# Fitting a minibinder to a VapC toxin

How does a small protein cover a surface that is both oily and rich in backbone hydrogen-bonding groups? Hydrophobic side chains need burying, while polar groups stripped of water need new partners. That was the problem posed by our target, a type II toxin-antitoxin system VapC family toxin from Nitrospirales.

Target sequence: MIKEGWLAVVQPPHWLAEVAAVIARLDPGRARRAVSLLDALELPVITDSEVYQKACDLSASLAPHVFDTLYHAVALYEPGTVLITADERYYRQAHTIGRIVRLHDFVPSAR

Starting binder, 73 residues: MTLESLLDFIEDKQKTKKLSKAERAVLYIFFIKFLVENYGADLNFNVKINGSDKEKKDLYELIKELFEEFVKQ

Predicted structure:
Amino acid sequence: MIKEGWLAVVQPPHWLAEVAAVIARLDPGRARRAVSLLDALELPVITDSEVYQKACDLSASLAPHVFDTLYHAVALYEPGTVLITADERYYRQAHTIGRIVRLHDFVPSAR
Amino acid sequence: MTLESLLDFIEDKQKTKKLSKAERAVLYIFFIKFLVENYGADLNFNVKINGSDKEKKDLYELIKELFEEFVKQ
Repeated sequence: MIKEGWLAVVQPPHWLAEVAAVIARLDPGRARRAVSLLDALELPVITDSEVYQKACDLSASLAPHVFDTLYHAVALYEPGTVLITADERYYRQAHTIGRIVRLHDFVPSAR
Repeated sequence: MTLESLLDFIEDKQKTKKLSKAERAVLYIFFIKFLVENYGADLNFNVKINGSDKEKKDLYELIKELFEEFVKQ
């Protein structure tokens, strides 16, 4: 049974730009369409100043760029929220902070 | 599966009805999973869940079940 509101993907403001950059590099012929369809999903975005402040703290502590730590800051700020990451370097640096799971552990794929 | 066929699926679901927050989440999760698995992308996203400890532990299996129910609609 699917309950409304029990599951969401919640993002920092630059999420679409990051995904667009990936698709534009890897499959440029489909990038414009992909961006349009993803934008239409209207994923919730967190813009609170406290998230940016936390992202700065993480960046200073762990050295990754703020654009990367913004994702983790969202997870730490928003109740019941976990960062799912395919970025293994960031995971190694930040996993002890908590609220972070590797994509491979989240998705039990045969890979 | 190709990126084009995945985009066709997402477009079809968006045209058929106004999607719930959970349905939008499921589409995005499978889209990112596709990009990571097929293109080697290093992407991040945040999942918010309001559920039991068991549901959080088995989250992907629950998401798969929701996707399957979503496809039947």

Every structure and outcome here was predicted, and nothing was measured.

The binder's first two helices lay against the target's helices, its strand paired with target strands on both sides, and its third helix reached the target's two ends. Each variant was made from the best design so far, the incumbent. Edits always refer to the binder.

## R24K, K33N and N44V

The binder with R24K, K33N and N44V was predicted to match the incumbent. On the binder's strand, Val44 gave up asparagine's hydrogen bond to target Thr85 but still touched it, along with Tyr71 and Leu83. In the second helix, Lys24 traded a bond to target Leu41's backbone for a salt bridge with Glu42, and Asn33 only grazed target Val107. We kept the starting design.

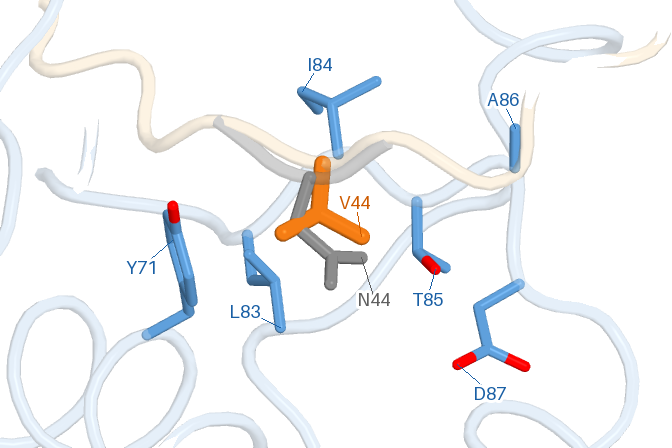
N44V near target Tyr71, Leu83 and Thr85, with the old side chain gray, the new one orange and target residues blue. Dashes in these pictures mark polar contacts in a single prediction; the text follows the consensus of the predictions, so the two can differ.

## E55A and Y60E

E55A and Y60E were expected to raise affinity, and this variant became the incumbent. Both sat in the third helix. Glu55 had lacked a steady partner, whereas Ala55 rested against target Trp6, plausibly because a methyl group suits an indole better than a carboxylate does. Glu60 largely abandoned tyrosine's contacts with target Phe106, Val107 and Pro108, a loss that does not explain the gain. Neither edit was tested alone.

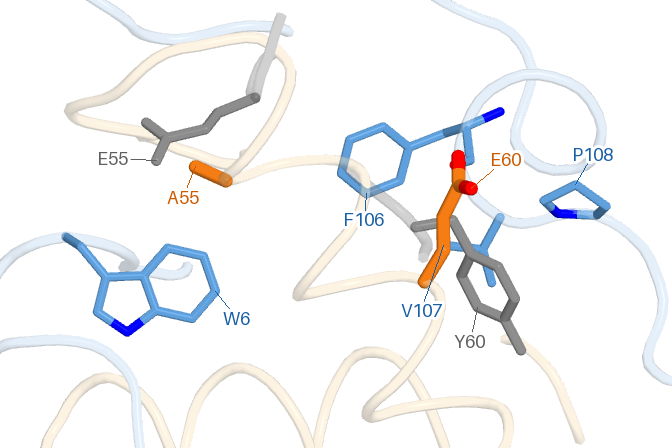
E55A and Y60E with target Trp6, Phe106, Val107 and Pro108.

## F45R, D58G and F67M

With F45R, D58G and F67M, the modelled binder held the target far more loosely. Its Phe45 had nestled among target Val9, Ile84 and Leu103, pairing backbones with Ile84. Arg45 lost all this and approached the like charge of target Arg89, and the pose shifted. In the third helix, Gly58 skimmed target Ile2 and Met67 let go of Ala110. Charging a hydrophobic anchor was the likeliest cause, though glycine can also weaken a helix.

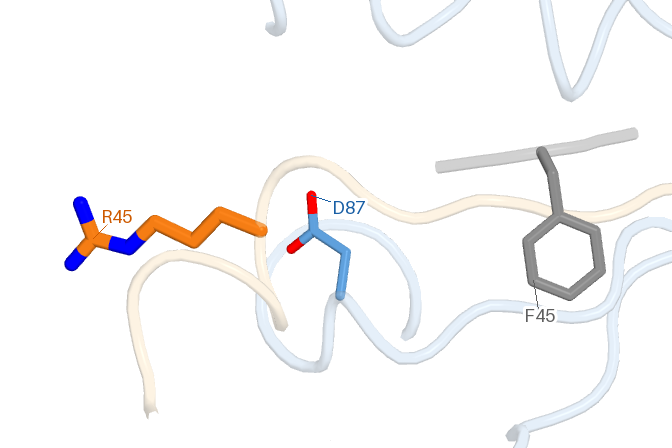
F45R near target Asp87, with the old binder laid onto the new pose.

## A25W, D42W and F45T

By the model's reckoning, the A25W, D42W and F45T variant was a far weaker binder than the incumbent. Thr45 preserved the pairing with target Ile84 and hydrogen-bonded to Gln11, but no longer reached Val9 or Leu103. Trp25 added bulk against target residues 7 to 9, and Trp42 stayed beside target Asp87, removing a charge repulsion. Backbone pairing at position 45 was apparently insufficient, though the tryptophans may have shared the blame.

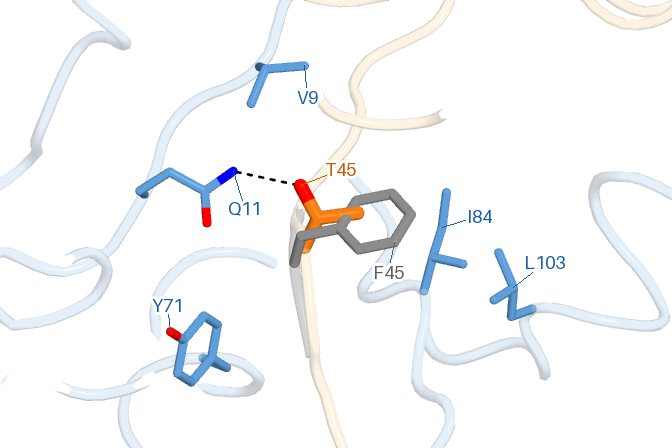
F45T among target Val9, Gln11, Ile84 and Leu103.

## A22S, N44S and D58R

The A22S, N44S and D58R variant was predicted to bind better and became the incumbent. Near the start of the second helix, Ala22 had merely touched target Trp6; Ser22 added hydrogen bonds to Glu4 and the backbone of Gly5, Trp6 and Leu7. Ser44 retained the bond to target Thr85. Asp58 had had no steady partner, but the longer Arg58 reached target Ile2 and Trp6. A firmer hold on the target's N-terminal segment was a plausible explanation.

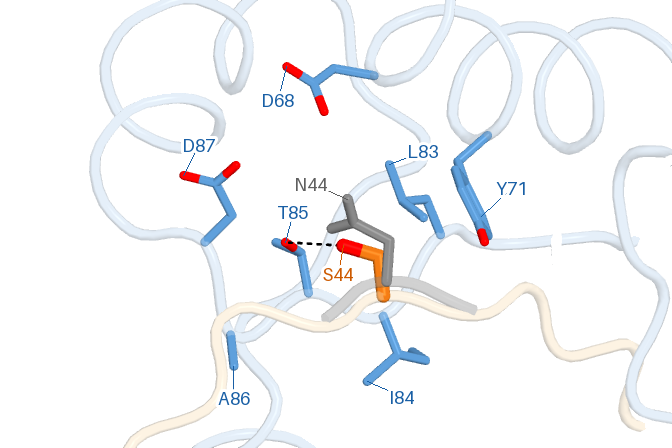
N44S beside target Tyr71, Leu83 and Thr85.

## A25L and S44P

The binder with A25L and S44P was predicted to underperform the incumbent. Leu25 met the same target residues as alanine, Leu7, Ala8 and Val9, while the binder's nearby Tyr28 lost target Val9 and Gln11, suggesting crowding. Pro44 gave up the hydrogen bond to target Thr85, but valine had done so without evident cost. Proline's rigid backbone or leucine's bulk therefore seemed likelier causes.

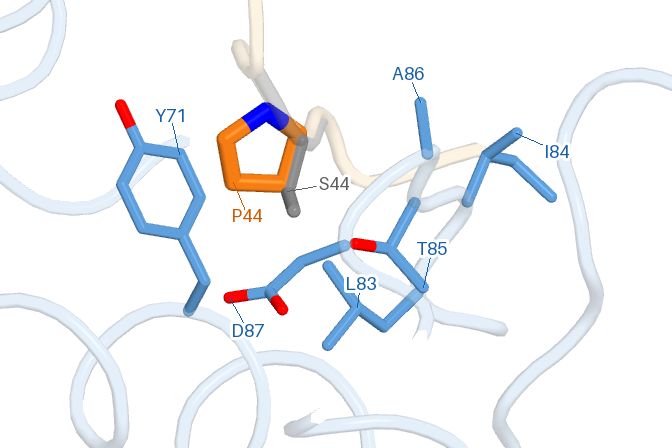
S44P beside target Tyr71 and Thr85.

## S22D, S44N and N46V

S22D, S44N and N46V were expected to leave affinity intact, so the incumbent stayed. Asp22 kept serine's bonds to the target's backbone, though not the one to Glu4, and Asn44 still bonded to target Thr85. Val46 retained backbone pairing with target Val10 and replaced asparagine's side-chain bonds with contacts to Tyr71 and Ala75. Hydrophobic burial may have compensated for the polar loss.

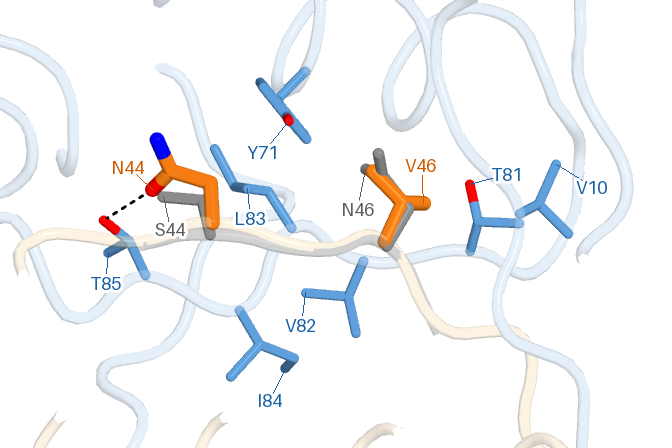
N46V and S44N with target Val10, Tyr71, Leu83 and Thr85.

## Y28F and I49M

With Y28F and I49M, the modelled binder held on just like the incumbent. Phe28 lost the hydrogen bond to target Gln11 but still sat among Val9, Trp15, Leu38, Leu41 and Leu43, so the ring appeared to matter more than the hydroxyl. On the strand, Met49 touched target Leu7 and Phe106, as isoleucine had.

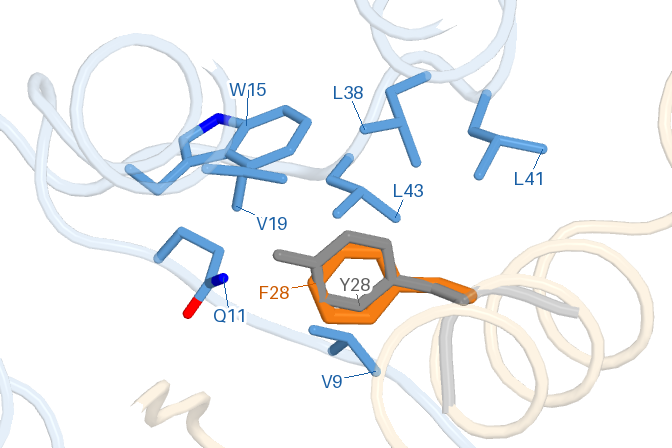
Y28F among target Val9, Gln11, Trp15, Leu38 and Leu41.

## Q14I, S20T and V71E

By the model's reckoning, the Q14I, S20T and V71E variant was as good a binder as the incumbent. In the first helix, Ile14 lost a bond to target Leu37's backbone but stayed against Leu41. Loop residue Thr20 touched target Glu4 without serine's hydrogen bond, and Glu71 just brushed target Arg111. Those hydrogen bonds seemed dispensable, or were offset by new ones from the binder's Lys33.

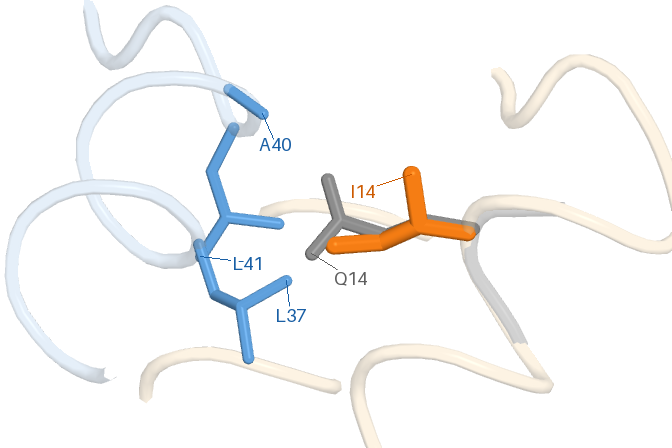
Q14I beside target Leu37, Ala40 and Leu41.

## I29F, R58I and L59E

The I29F, R58I and L59E variant was predicted to bind worse. In the second helix, Phe29 left target Val9 for Leu103, Phe106 and Pro108. Ile58 lost arginine's reach to target Ile2 and Trp6, while Glu59 kept Trp6 but lost Phe106. Putting a carboxylate where leucine had bridged aromatic rings was probably costly, although any of these edits could have contributed.

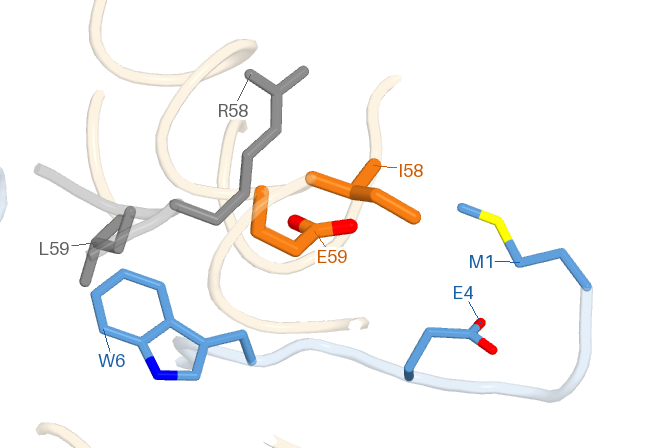
L59E and R58I near target Met1, Glu4 and Trp6, with the old binder laid onto the new pose.

## L3Y, L43F and A55Q

The binder with L3Y, L43F and A55Q was predicted to fall short of the incumbent. In the first helix, Tyr3 kept target Asp27 but lost Arg30. Loop residue Phe43 retained target Val19, Val22 and the backbone pairing with Ala86, but lost Glu18, and the binder's Leu35 came away from target Ile23. Gln55 still touched target Trp6. The larger side chains may have fitted less snugly.

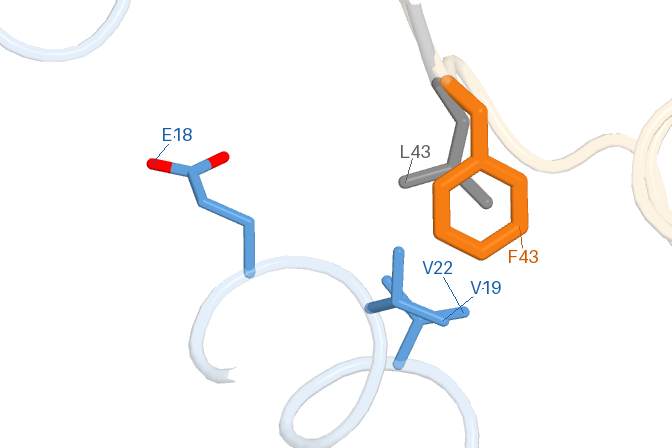
L43F against target Glu18, Val19 and Val22.

## Y39F and I49M

Y39F and I49M were expected to leave affinity essentially unchanged. In the second helix, Phe39 lay against target Leu26 as tyrosine had, suggesting that the hydroxyl added little. Met49 kept target Leu7 and this time exchanged Phe106 for Trp6, one hydrophobic neighbor for another.

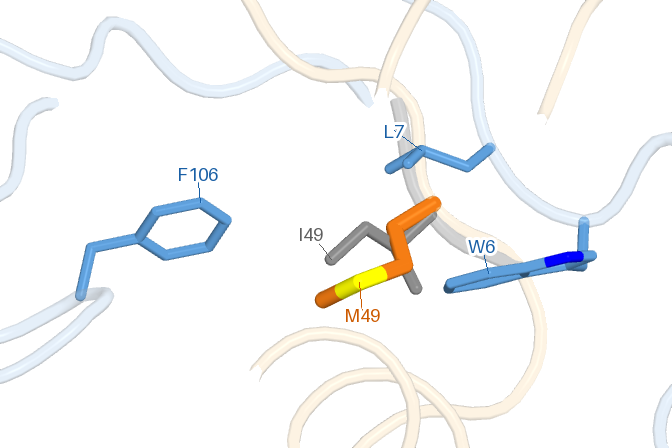
I49M among target Trp6, Leu7 and Phe106.

## K21I and N46P

With K21I and N46P, the modelled binder held the target about as tightly as the incumbent. Ile21 reached target Ala8 and Pro44, where lysine had made only glancing contacts nearby. Pro46 lost asparagine's side-chain bonds but nestled among target Pro12, Tyr71, Val74, Ala75 and Leu83. It still paired with target Val10, presumably through its carbonyl, which may explain why this strand position tolerated proline.

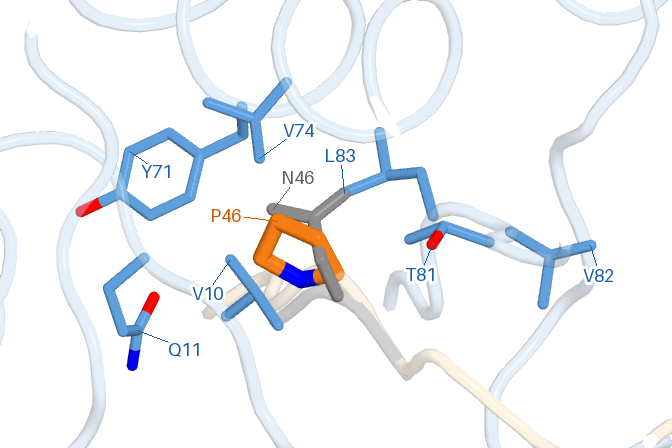
N46P among target Val10, Tyr71, Val74 and Leu83.

## V26I and L62I

By the model's reckoning, the V26I and L62I variant was on a par with the incumbent. In the second helix, Ile26 turned a faint contact with target Leu7 into a steady one. In the third, Ile62 touched target Trp6 like leucine before it, though the binder's Arg58 lost that ring. These conservative swaps barely altered the chemistry.

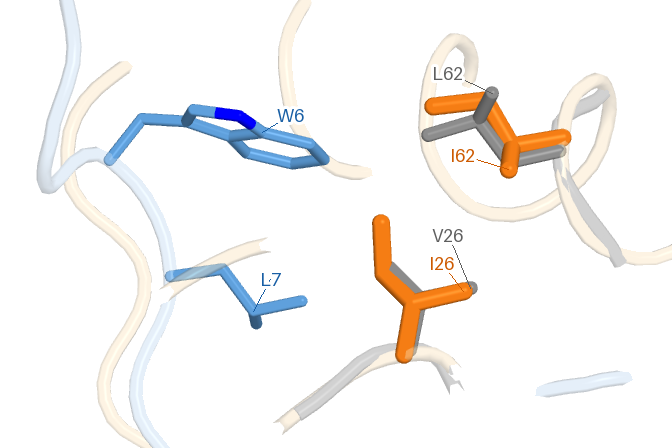
V26I and L62I near target Trp6 and Leu7.

## E11Q, L27E and D42H

The E11Q, L27E and D42H variant was predicted to bind about as well as the incumbent. In the first helix, Gln11 replaced a salt bridge to target Arg33 with a hydrogen bond and stayed against Leu37, so a neutral polar partner seemed sufficient. Glu27, like leucine, hardly met target Leu41, and His42 drew back from target Asp87.

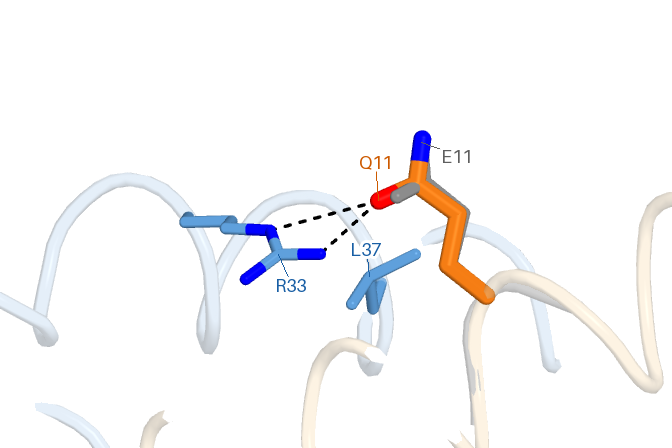
E11Q beside target Arg33 and Leu37.

## E11F, A55D and K56H

The binder with E11F, A55D and K56H was predicted to underperform the incumbent. Phe11 kept target Leu37 but, unlike glutamine, offered Arg33 no polar partner. Asp55 placed a charge against target Trp6, while His56 preserved lysine's contact and hydrogen bond with target Phe106. That made positions 11 and 55 the likelier sources of the loss.

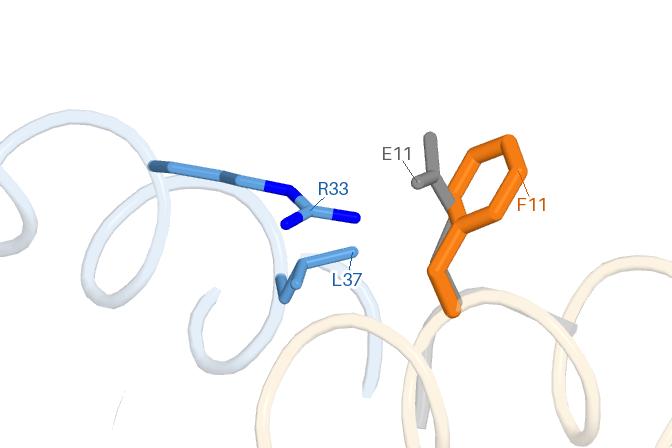
E11F beside target Arg33 and Leu37.

## The resulting design

The best design overall carried A22S, N44S, E55A, D58R and Y60E. It was predicted to outbind the starting design, with a confidently modelled interface.

Final sequence: MTLESLLDFIEDKQKTKKLSKSERAVLYIFFIKFLVENYGADLSFNVKINGSDKAKKRLEELIKELFEEFVKQ

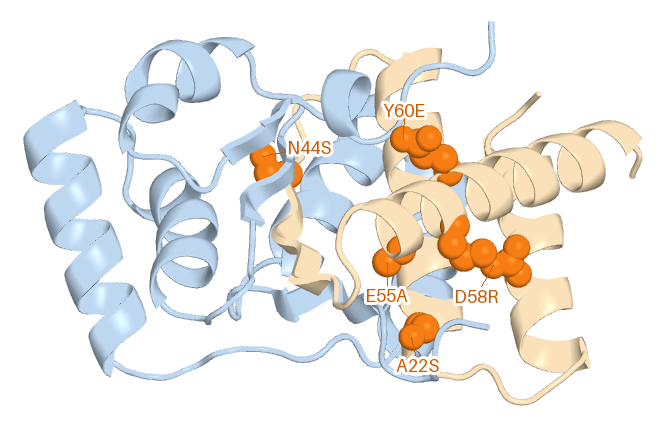
The final complex, with the target pale blue, the binder pale orange and side chains that differ from the start as orange spheres.

## What this target wants from a binder

Because edits came in groups, the roles of single positions remain inferences. The predictions favor a binder strand paired with the target's backbone and anchored by Phe45 among target Val9, Ile84 and Leu103; both of the largest predicted losses included its replacement. They also favor an aromatic ring at binder position 28, a small side chain at 25, and leucine at 43 and 59.

Around the target's N-terminal segment, they favor a small hydrogen-bonding residue at binder position 22, alanine at 55 and the reach of arginine at 58. Target Arg33 appears to prefer a polar partner at binder position 11. There is latitude at binder position 44 for serine, asparagine or valine, at 46 for asparagine, valine or proline, and at 49 for isoleucine or methionine.

The predictions argue against arginine or threonine at 45 and, more tentatively, against bulk at 25, proline at 44, aromatics at 11 or 43, and carboxylates at 55 or 59, facing target Trp6.